Study questions: a nanobody against the translation inhibitor RaiA

The target is the ribosome-associated translation inhibitor RaiA from Candidatus Doudnabacteria; the binder is a nanobody.

Target sequence: MKIAIKGTNLQLTSSIKQYVEEKVGNLDKYLKHVIEAKVELEKDRHHHTGDVMRAEVMLVLGSKILRADASSEDIFASVDLVIPKLKEQISKFKDKRETLKRRGARSAKKKF

Starting nanobody sequence: QVQLQESGGGLVQAGGSLRLSCKASGITLSGYLTTWYRQAPGKERELVALITSKGTTETVDSVKGRFTISRDNVQNTVYLEMNNLKPEDTAVYYCNARIRNEPLYYWGQGTQVTVSS

The two are predicted to dock like this:
């Protein structure tokens, strides 16, 4: 998949870019035909709680978008936290798509 | 030399509890991002919980309310308290520490957790 990374109030170092590309790129194993992953990494300066590092990932599948975000004190931690949220959305998306197809549907995993 | 040593795994009945420990030498965990991962047979390694250098904790939704991560700075140890264990929690659990300002991670060897029904 193509991965586009945007930083807001945050320097995109090679270490950050490589980390994002590894973690987001591995989502190809779970969902085919992702046109693009749009990643936004943001540092929000807040004097009460210190800096808040936000990671947002949008998986573009033509007319459908799967999106998740996470925030923490550490940008690498925020990237780590967004991945399981996206995996859950991928699972729900695949289950819904299989139900709509009817015939030859893959086994729908129990949701509960 | 940096070493992370996990302990506290074992066999437990469903509904039971375990506490995993990740003891570090060669680094001081309070200055690092420490993460617990797990890997079930035939699955990829997945994030379970993390604690930042400031002590902020996060857990994934699948274990929220059942698992708690904490750090003891005196013992230089990070814990994973696991309650109400389920068979789907069966996995090898790994401790990971990420160095600030360096592209280096340290991995432990892992500890096996087996939850029987």
């Amino acid at each position: 998949m193509k991965i586009a990374i945007k930083g807001t109030n945050l320097q995109l170092t090679s270490s950050i870019k490589q980390y994002v590309e590894e973690k987001v790129g591995n989502l190809d194993k779970y969902l085919k035909h992702v046109i693009e992953a749009k990643v936004e990494l943001e540092k929000d300066r807040h004097h009460h709680t210190g800096d808040v590092m936000r990671a947002e990932v949008m998986l573009v599948l033509g007319s459908k978008i799967l999106r998740a975000d996470a925030s923490s004190e550490d940008i690498f931690a925020s990237v780590d936290l967004v991945i399981p949220k996206l995996k859950e959305q991928i699972s729900k998306f695949k289950d819904k798509r299989e139900t709509l197809k009817r015939r030859g549907a893959r086994s729908a995993k129990k949701k509960f | 030399q940096v070493q992370l040593q996990e302990s506290g795994g074992g066999l437990v009945q469903a509904g039971g509890s375990l506490r995993l420990s990740c003891k570090a030498s060669g680094i001081t965990l309070s200055g690092y991002l420490t993460t617990w991962y797990r890997q079930a047979p035939g699955k990829e390694r997945e994030l379970v919980a993390l604690i930042t250098s400031k002590g902020t904790t996060e857990t994934v939704d699948s274990v929220k309310g059942r698992f708690t991560i904490s750090r003891d700075n005196v013992q230089n140890t990070v814990y994973l308290e696991m309650n109400n264990l389920k068979p789907e929690d069966t996995a090898v659990y790994y401790c990971n520490a990420r160095i600030r300002n360096e592209p280096l991670y340290y991995w432990g060897q892992g500890t096996q957790v087996t939850v029987s029904s």

Residues are numbered sequentially along each chain as shown. All structures and binding outcomes described here are computed predictions, not measurements.

1. Q: The starting design is the first running best. Its R98 lies in the CDR3 loop. What does R98->D do? A: The modelled interface deteriorates, so the start remains the running best. The change swaps a long, positively charged side chain for a short, negatively charged one. Neither version has a confidently predicted pose, so no contact can be compared. The reversed charge may be unwelcome, but that is only an inference.

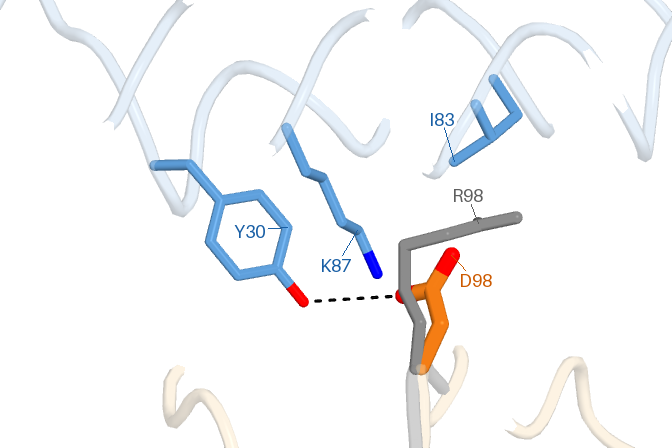
Close-up of R98->D, with the old side chain gray, the new one orange and target residues Y30, I83 and K87 blue; the old binder is laid onto the new pose. These views use one predicted model apiece and draw its polar contacts as dashes; the discussion ignores those that don't recur across predictions.

2. Q: T52 sits in CDR2. How does T52->S compare with the start? A: It holds level in silico, and the start stays in place. The mutant does have a confident pose, in which S52 hydrogen-bonds to the target's E73 and packs against it. The start offers no reliable pose for comparison. Serine keeps threonine's hydroxyl but loses its methyl group, and the contacts do not show why the two designs come out even.

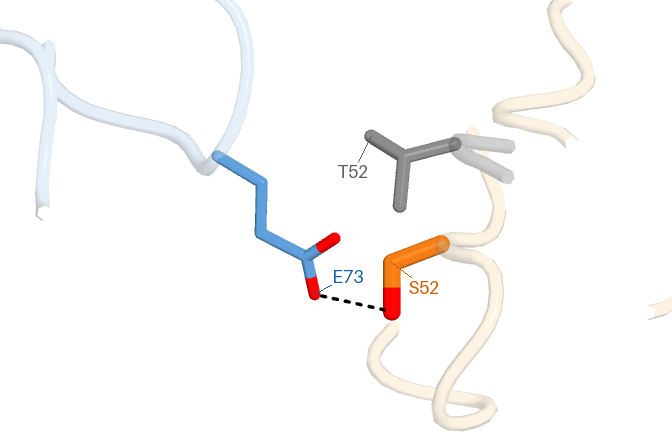
Close-up of T52->S beside target residue E73.

3. Q: T56 is another CDR2 residue. What follows from T56->I? A: The mutant underperforms the start in silico and is not carried forward. Isoleucine replaces a small polar side chain with a larger, purely hydrophobic one. The loss of the hydroxyl may matter, but with no dependable pose before or after, the contacts cannot confirm it.

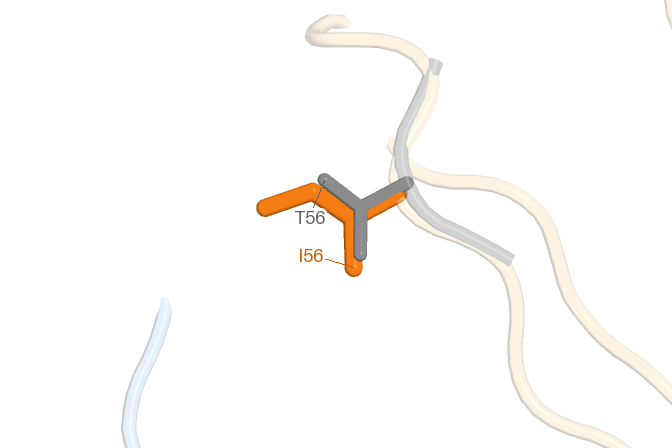
Close-up of T56->I, with the old binder laid onto the new pose and no target residue close enough to draw.

4. Q: Two changes arrive together: E58->Q in CDR2 and P103->A in CDR3. How does the double mutant fare? A: It outperforms the start in silico and becomes the running best, so both changes are carried forward. Q58 now hydrogen-bonds to the backbone of the target's S71, while A103 makes only slight contact with S15 and F76. A neutral amide may suit that backbone partner. Still, the start has no confident pose, and the two changes were not tested apart, so neither can claim the gain.

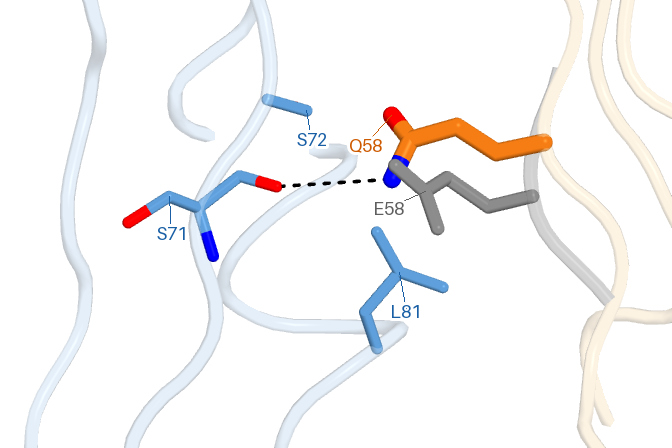
Close-up of E58->Q with target residues S71, S72 and L81.

5. Q: In the running best, R98 forms a salt bridge with the target's D74 and packs on F76. What does R98->Y do? A: It draws level in silico, and the running best is kept. Y98 gives up the salt bridge but packs on Y19 and F76. The whole pose shifts: L33 moves from D74 to F76 and A77, and Y37 exchanges its contacts with D80 for a hydrogen bond to K23. Aromatic packing may offset the lost charge pairing.

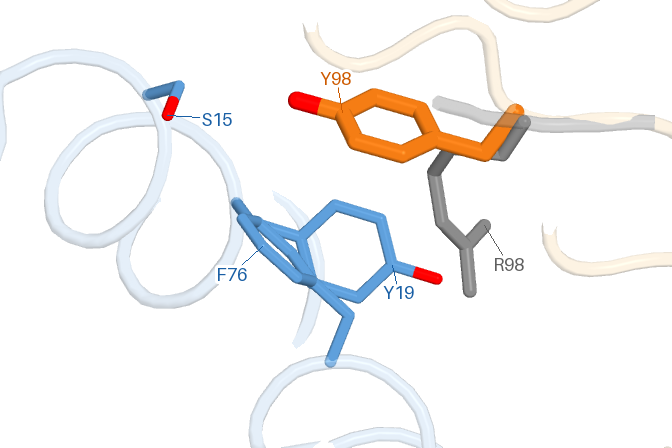
Close-up of R98->Y with target residues S15, Y19 and F76; the old binder is laid onto the new pose.

6. Q: What happens when L33->Y in CDR1 is paired with E102->T in CDR3? A: The modelled interface is essentially unchanged in quality, and the running best stands. L33 packs on the target's D74; Y33 keeps that contact, adds packing on A77 and hydrogen-bonds to A77's backbone. Residue 102 makes slight contact with F76 in either form. Elsewhere, L50 and Q58 gain packing on L81, and V60 on P84, but Y37 loses D80 and E44 loses its salt bridge with K87. These gains and losses may roughly cancel.

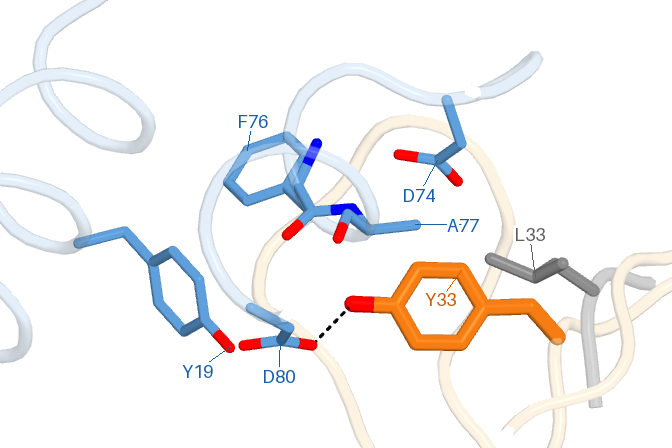
Close-up of L33->Y with target residues Y19, D74, F76, A77 and D80.

7. Q: I99, in CDR3, makes only glancing contact with the target's D74. Does I99->F alter the outcome? A: Not noticeably: the mutant matches the running best in silico and is not carried forward. F99 has no steady contact with the target, so its added bulk finds no visible partner. Around it, R100 loses packing on E73 and N101 on M53, while E44 gains packing on K29 and L50 on L81.

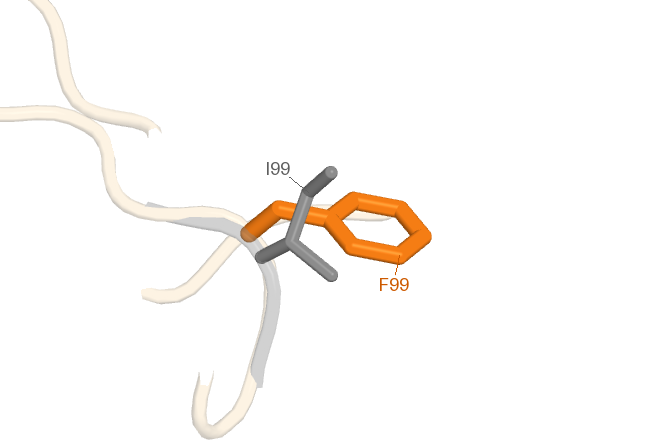
Close-up of I99->F, with no target residue close enough to draw.

8. Q: R100, in CDR3, packs on the target's E73 and hydrogen-bonds to its backbone. What does R100->K do? A: It performs on a par with the running best, which is retained. K100 loses the hydrogen bond but packs on both E73 and D74. Lysine preserves the positive charge beside these two acidic residues, which may be why little changes.

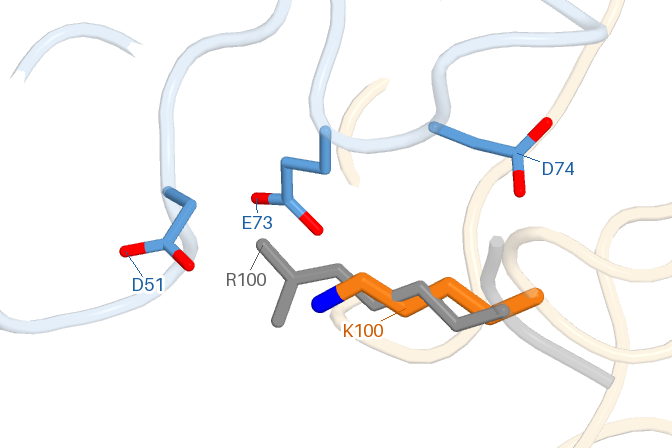
Close-up of R100->K with target residues D51, E73 and D74.

9. Q: Now R100->K is combined with L50->F in CDR2. What is the result? A: Again there is no clear difference in silico, and the running best remains. L50 only grazes the target's A77, whereas F50 packs on A77 and L81, as a larger hydrophobic side chain plausibly could. K100 still packs on E73 without the backbone hydrogen bond, and N101 loses its packing on M53. The extra hydrophobic contact brings no predicted advantage in this pair.

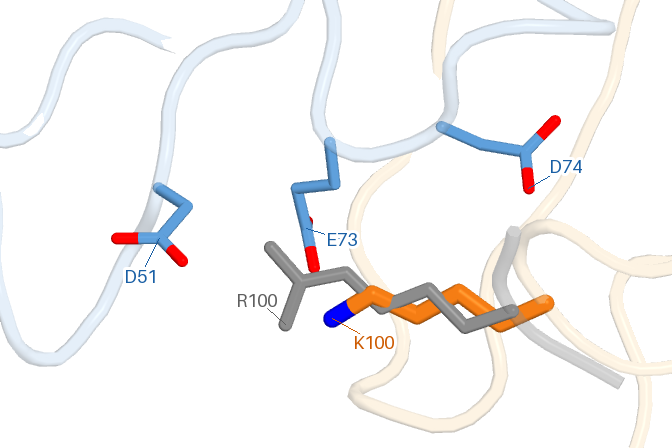
Close-up of R100->K in the double mutant, with target residues D51, E73 and D74.

10. Q: N101, in CDR3, packs on the target's M53. Its side chain hydrogen-bonds to the backbone of I75, and its own backbone bonds to D74. What does N101->G do? A: The modelled interface deteriorates, and the running best is unchanged. G101 keeps only faint contact with D74 and F76. Glycine has no side chain to replace asparagine's polar and packing contacts, a likely reason for the decline. New packing by L33 on A77, E44 on K29 and L50 on L81 does not make up for it; Y37's packing on D80 and E44's salt bridge with K87 are also lost.

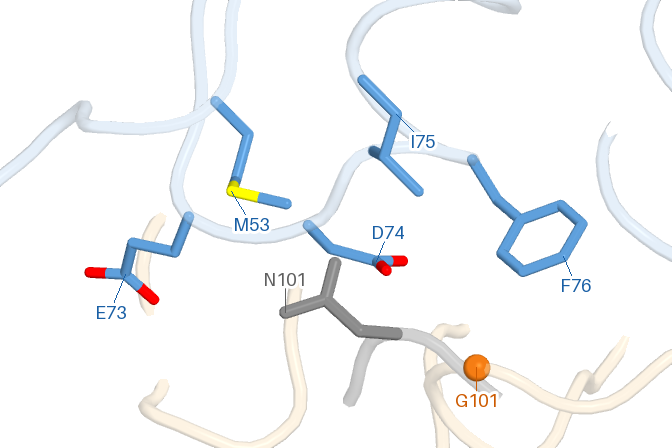
Close-up of N101->G with target residues M53, E73, D74, I75 and F76.

11. Q: Position 100 is changed once more, this time by R100->Q. How does it compare? A: It outperforms the running best by a large margin in silico and takes its place, so R100->Q joins E58->Q and P103->A. Oddly, Q100 touches the target's E73 and D74 only lightly, having lost arginine's packing and backbone hydrogen bond. Elsewhere, T56 gains a hydrogen bond to E73. Glutamine is shorter and uncharged, which may suit the loop better, but the contacts do not account for so large a gain.

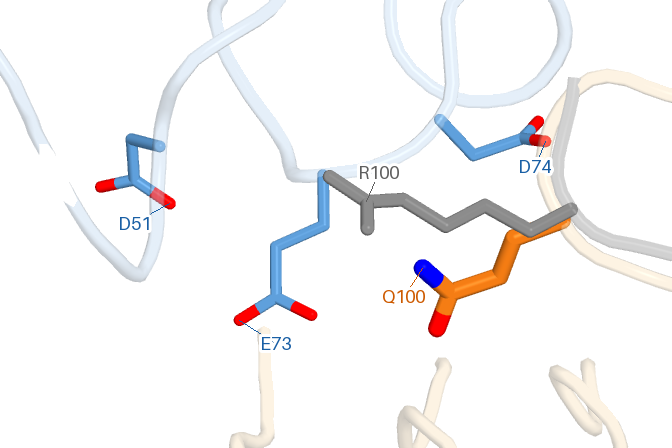
Close-up of R100->Q with target residues D51, E73 and D74.

12. Q: E102, in CDR3, lies at the margin of the contact, near the target's D74 and F76. What does E102->Y do? A: It is about equal to the running best in silico and is not adopted. Y102 makes only a light contact with F76. Swapping an acidic side chain for an aromatic one creates no firm new partner, in keeping with the flat outcome.

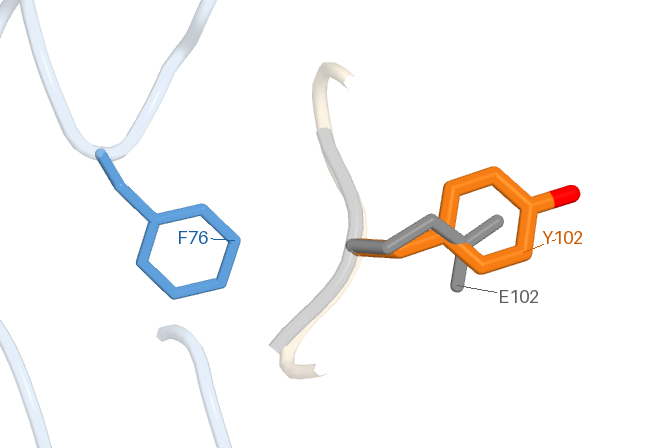
Close-up of E102->Y with target residue F76.

13. Q: E102->Y is now joined by N101->H. In the running best, N101 packs on the target's M53 and D74, its side chain bonds to the backbone of E73 and I75, and its backbone bonds to D74. What follows? A: The mutant underperforms severely in silico, and the running best is kept. H101 holds on to D74 but loses M53 and both bonds to the target's backbone. Y102 touches only S15 and F76, lightly. The bulkier histidine may fit this spot poorly, though the pair alone cannot assign the blame.

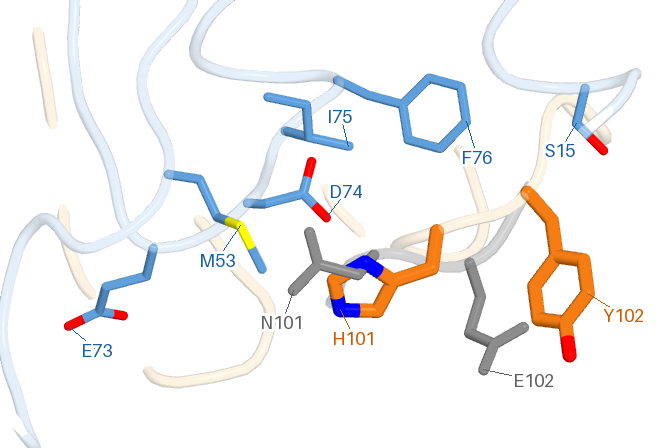
Close-up of N101->H and E102->Y with target residues S15, M53, E73, D74, I75 and F76.

14. Q: What is the combined effect of T56->V in CDR2 and R98->P in CDR3? A: The modelled interface deteriorates sharply, and neither change is carried forward. Beforehand, T56 hydrogen-bonds to the target's E73 and R98 packs on F76; afterwards, no confident pose remains. Valine lacks the hydroxyl and proline lacks arginine's long charged chain, so both lost contacts make chemical sense. Their separate shares cannot be told.

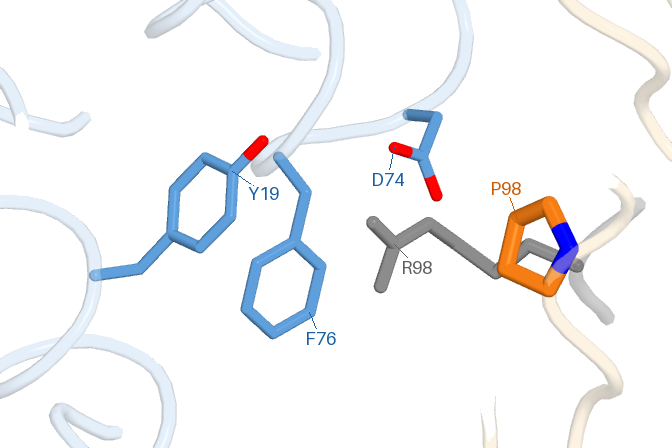
Close-up of R98->P with target residues Y19, D74 and F76; the mutant is laid onto the earlier design's pose.

15. Q: What does N101->H do alone? A: It falls far below the running best in silico, which stays put. H101 has no steady contact with the target, so the links to M53, E73, D74 and I75 all disappear. New packing by L33 on A77, E44 on Y30 and K54 on E73 does not rescue it. Histidine's larger ring seems a poor substitute for compact, polar asparagine, and here the change acts without a partner.

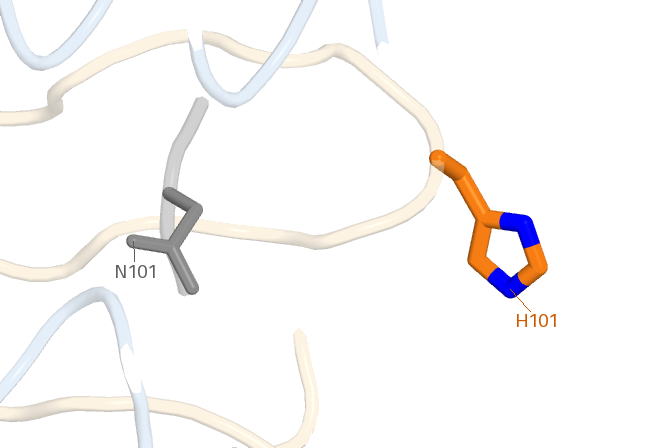
Close-up of N101->H, with the old binder laid onto the new pose and no target residue close enough to draw.

16. Q: Y105, near the end of CDR3, has no steady contact with the target. What does Y105->K do? A: The modelled interface improves, and this mutant becomes the running best, adding Y105->K to the three changes already carried. K105 does not contact the target steadily either. Instead, R98 gains a salt bridge with D74, Q100 a hydrogen bond to E73's backbone, and E44 packing on Y30, while T52 loses its hydrogen bond to E73. The benefit therefore appears indirect, and the contacts do not reveal how it arises.

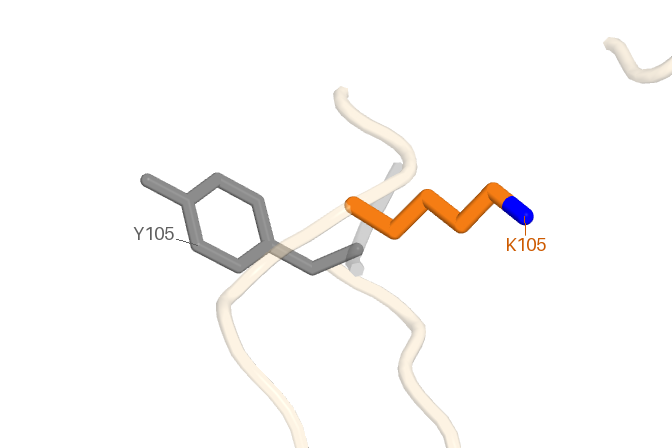
Close-up of Y105->K, with no target residue close enough to draw.

17. Q: L33, in CDR1, packs on the target's D74. What does L33->V do? A: The mutant underperforms the running best in silico and is set aside. V33 still packs on D74, but Y37 loses its contacts with D80 and E44 its salt bridge with K87. Gains by L50 on L81, and by T52 and K54 on E73, do not compensate. Valine's shorter side chain may support the surroundings less well.

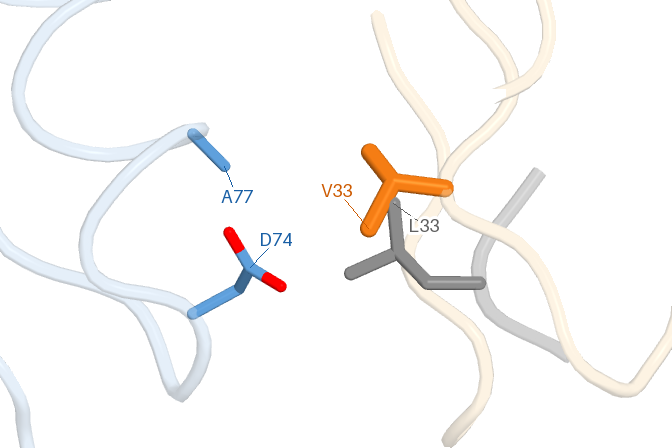
Close-up of L33->V with target residues D74 and A77.

18. Q: T52->S is tried again, now on the running best, where T52 packs on the target's E73. What is the result? A: The modelled interface deteriorates, and threonine is kept. S52 hydrogen-bonds to E73 but no longer packs on it, and E44 trades a hydrogen bond to Y30 for one to N26. The missing methyl group may explain the lost packing.

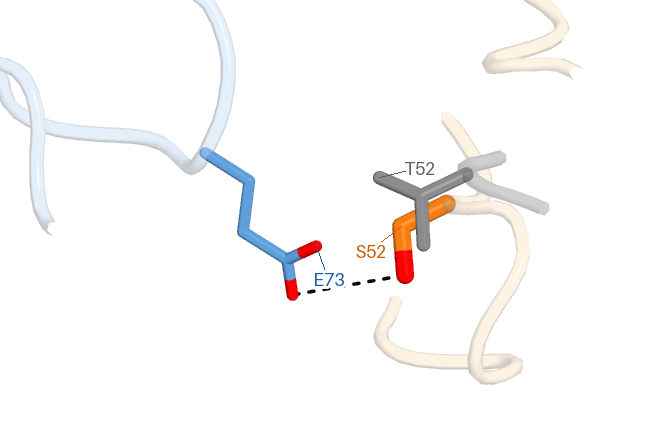
Close-up of T52->S in the later design, beside target residue E73.

19. Q: Two CDR1 changes, G31->N and L33->I, are made together. How do they fare? A: The double mutant underperforms in silico, so the running best stands. N31, like G31, lacks steady contact with the target, and I33 still packs on D74. The recorded loss is N101's side-chain hydrogen bond to E73's backbone. Isoleucine's different branching may disturb the loop, but the pair leaves the cause open.

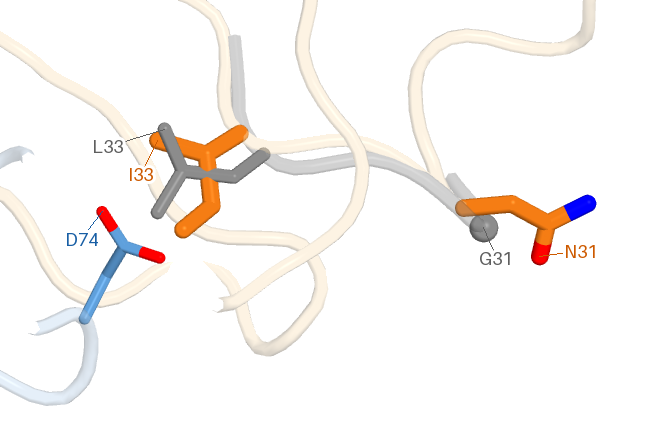
Close-up of L33->I and G31->N with target residue D74.

The overall best is the mutant from question 16, carrying E58->Q, P103->A, R100->Q and Y105->K. It is predicted to be far better than the start.

Best nanobody sequence: QVQLQESGGGLVQAGGSLRLSCKASGITLSGYLTTWYRQAPGKERELVALITSKGTTQTVDSVKGRFTISRDNVQNTVYLEMNNLKPEDTAVYYCNARIQNEALKYWGQGTQVTVSS

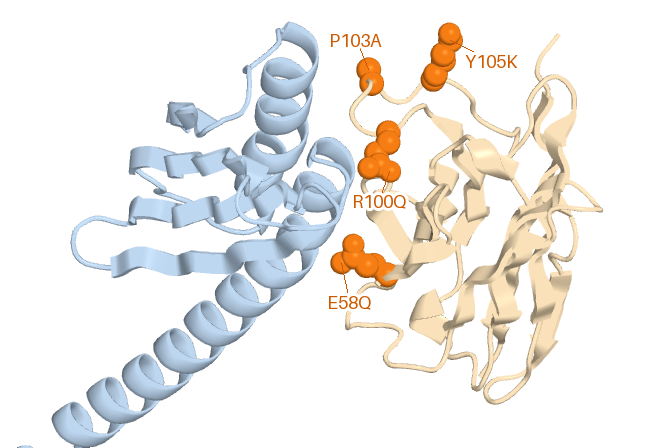
The whole final complex, with the target pale blue, the binder pale orange and the side chains that differ from the start shown as orange spheres.

What does this target want from a binder? The predictions favor a CDR3 that meets the target's loop around E73 and D74 with compact, polar side chains. N101 is the clearest case: glycine is worse and histidine far worse, even alone. At position 100, neutral glutamine is strongly favored over arginine, while lysine gives no gain.

At position 98, arginine can pair with D74. Tyrosine is tolerated in an earlier design, aspartate is disfavored, and proline is suspect, though tested only alongside T56->V. In CDR2, threonine suits positions 52 and 56, facing E73. Serine at 52 costs nothing in the start but hurts the later design; hydrophobic replacements at 56 do poorly, with valine's share uncertain. Q58 reaches the backbone of S71, but its benefit is not separated from that of A103.

In CDR1, leucine at 33 is the safest choice: valine is worse, isoleucine is worse alongside G31->N, and tyrosine merely breaks even alongside E102->T. Lysine at 105 helps without touching the target.

The framework contributes too, though these positions were never varied. E44 offers a negative charge to K29 and K87, Y37 bonds to D80, and L47 packs on D80 and L81. In CDR3, L104, also untested, packs on Y19 and F76. The predictions favor keeping these contacts, and avoiding bulk at 101, negative charge at 98 and the loss of the hydroxyl at 56.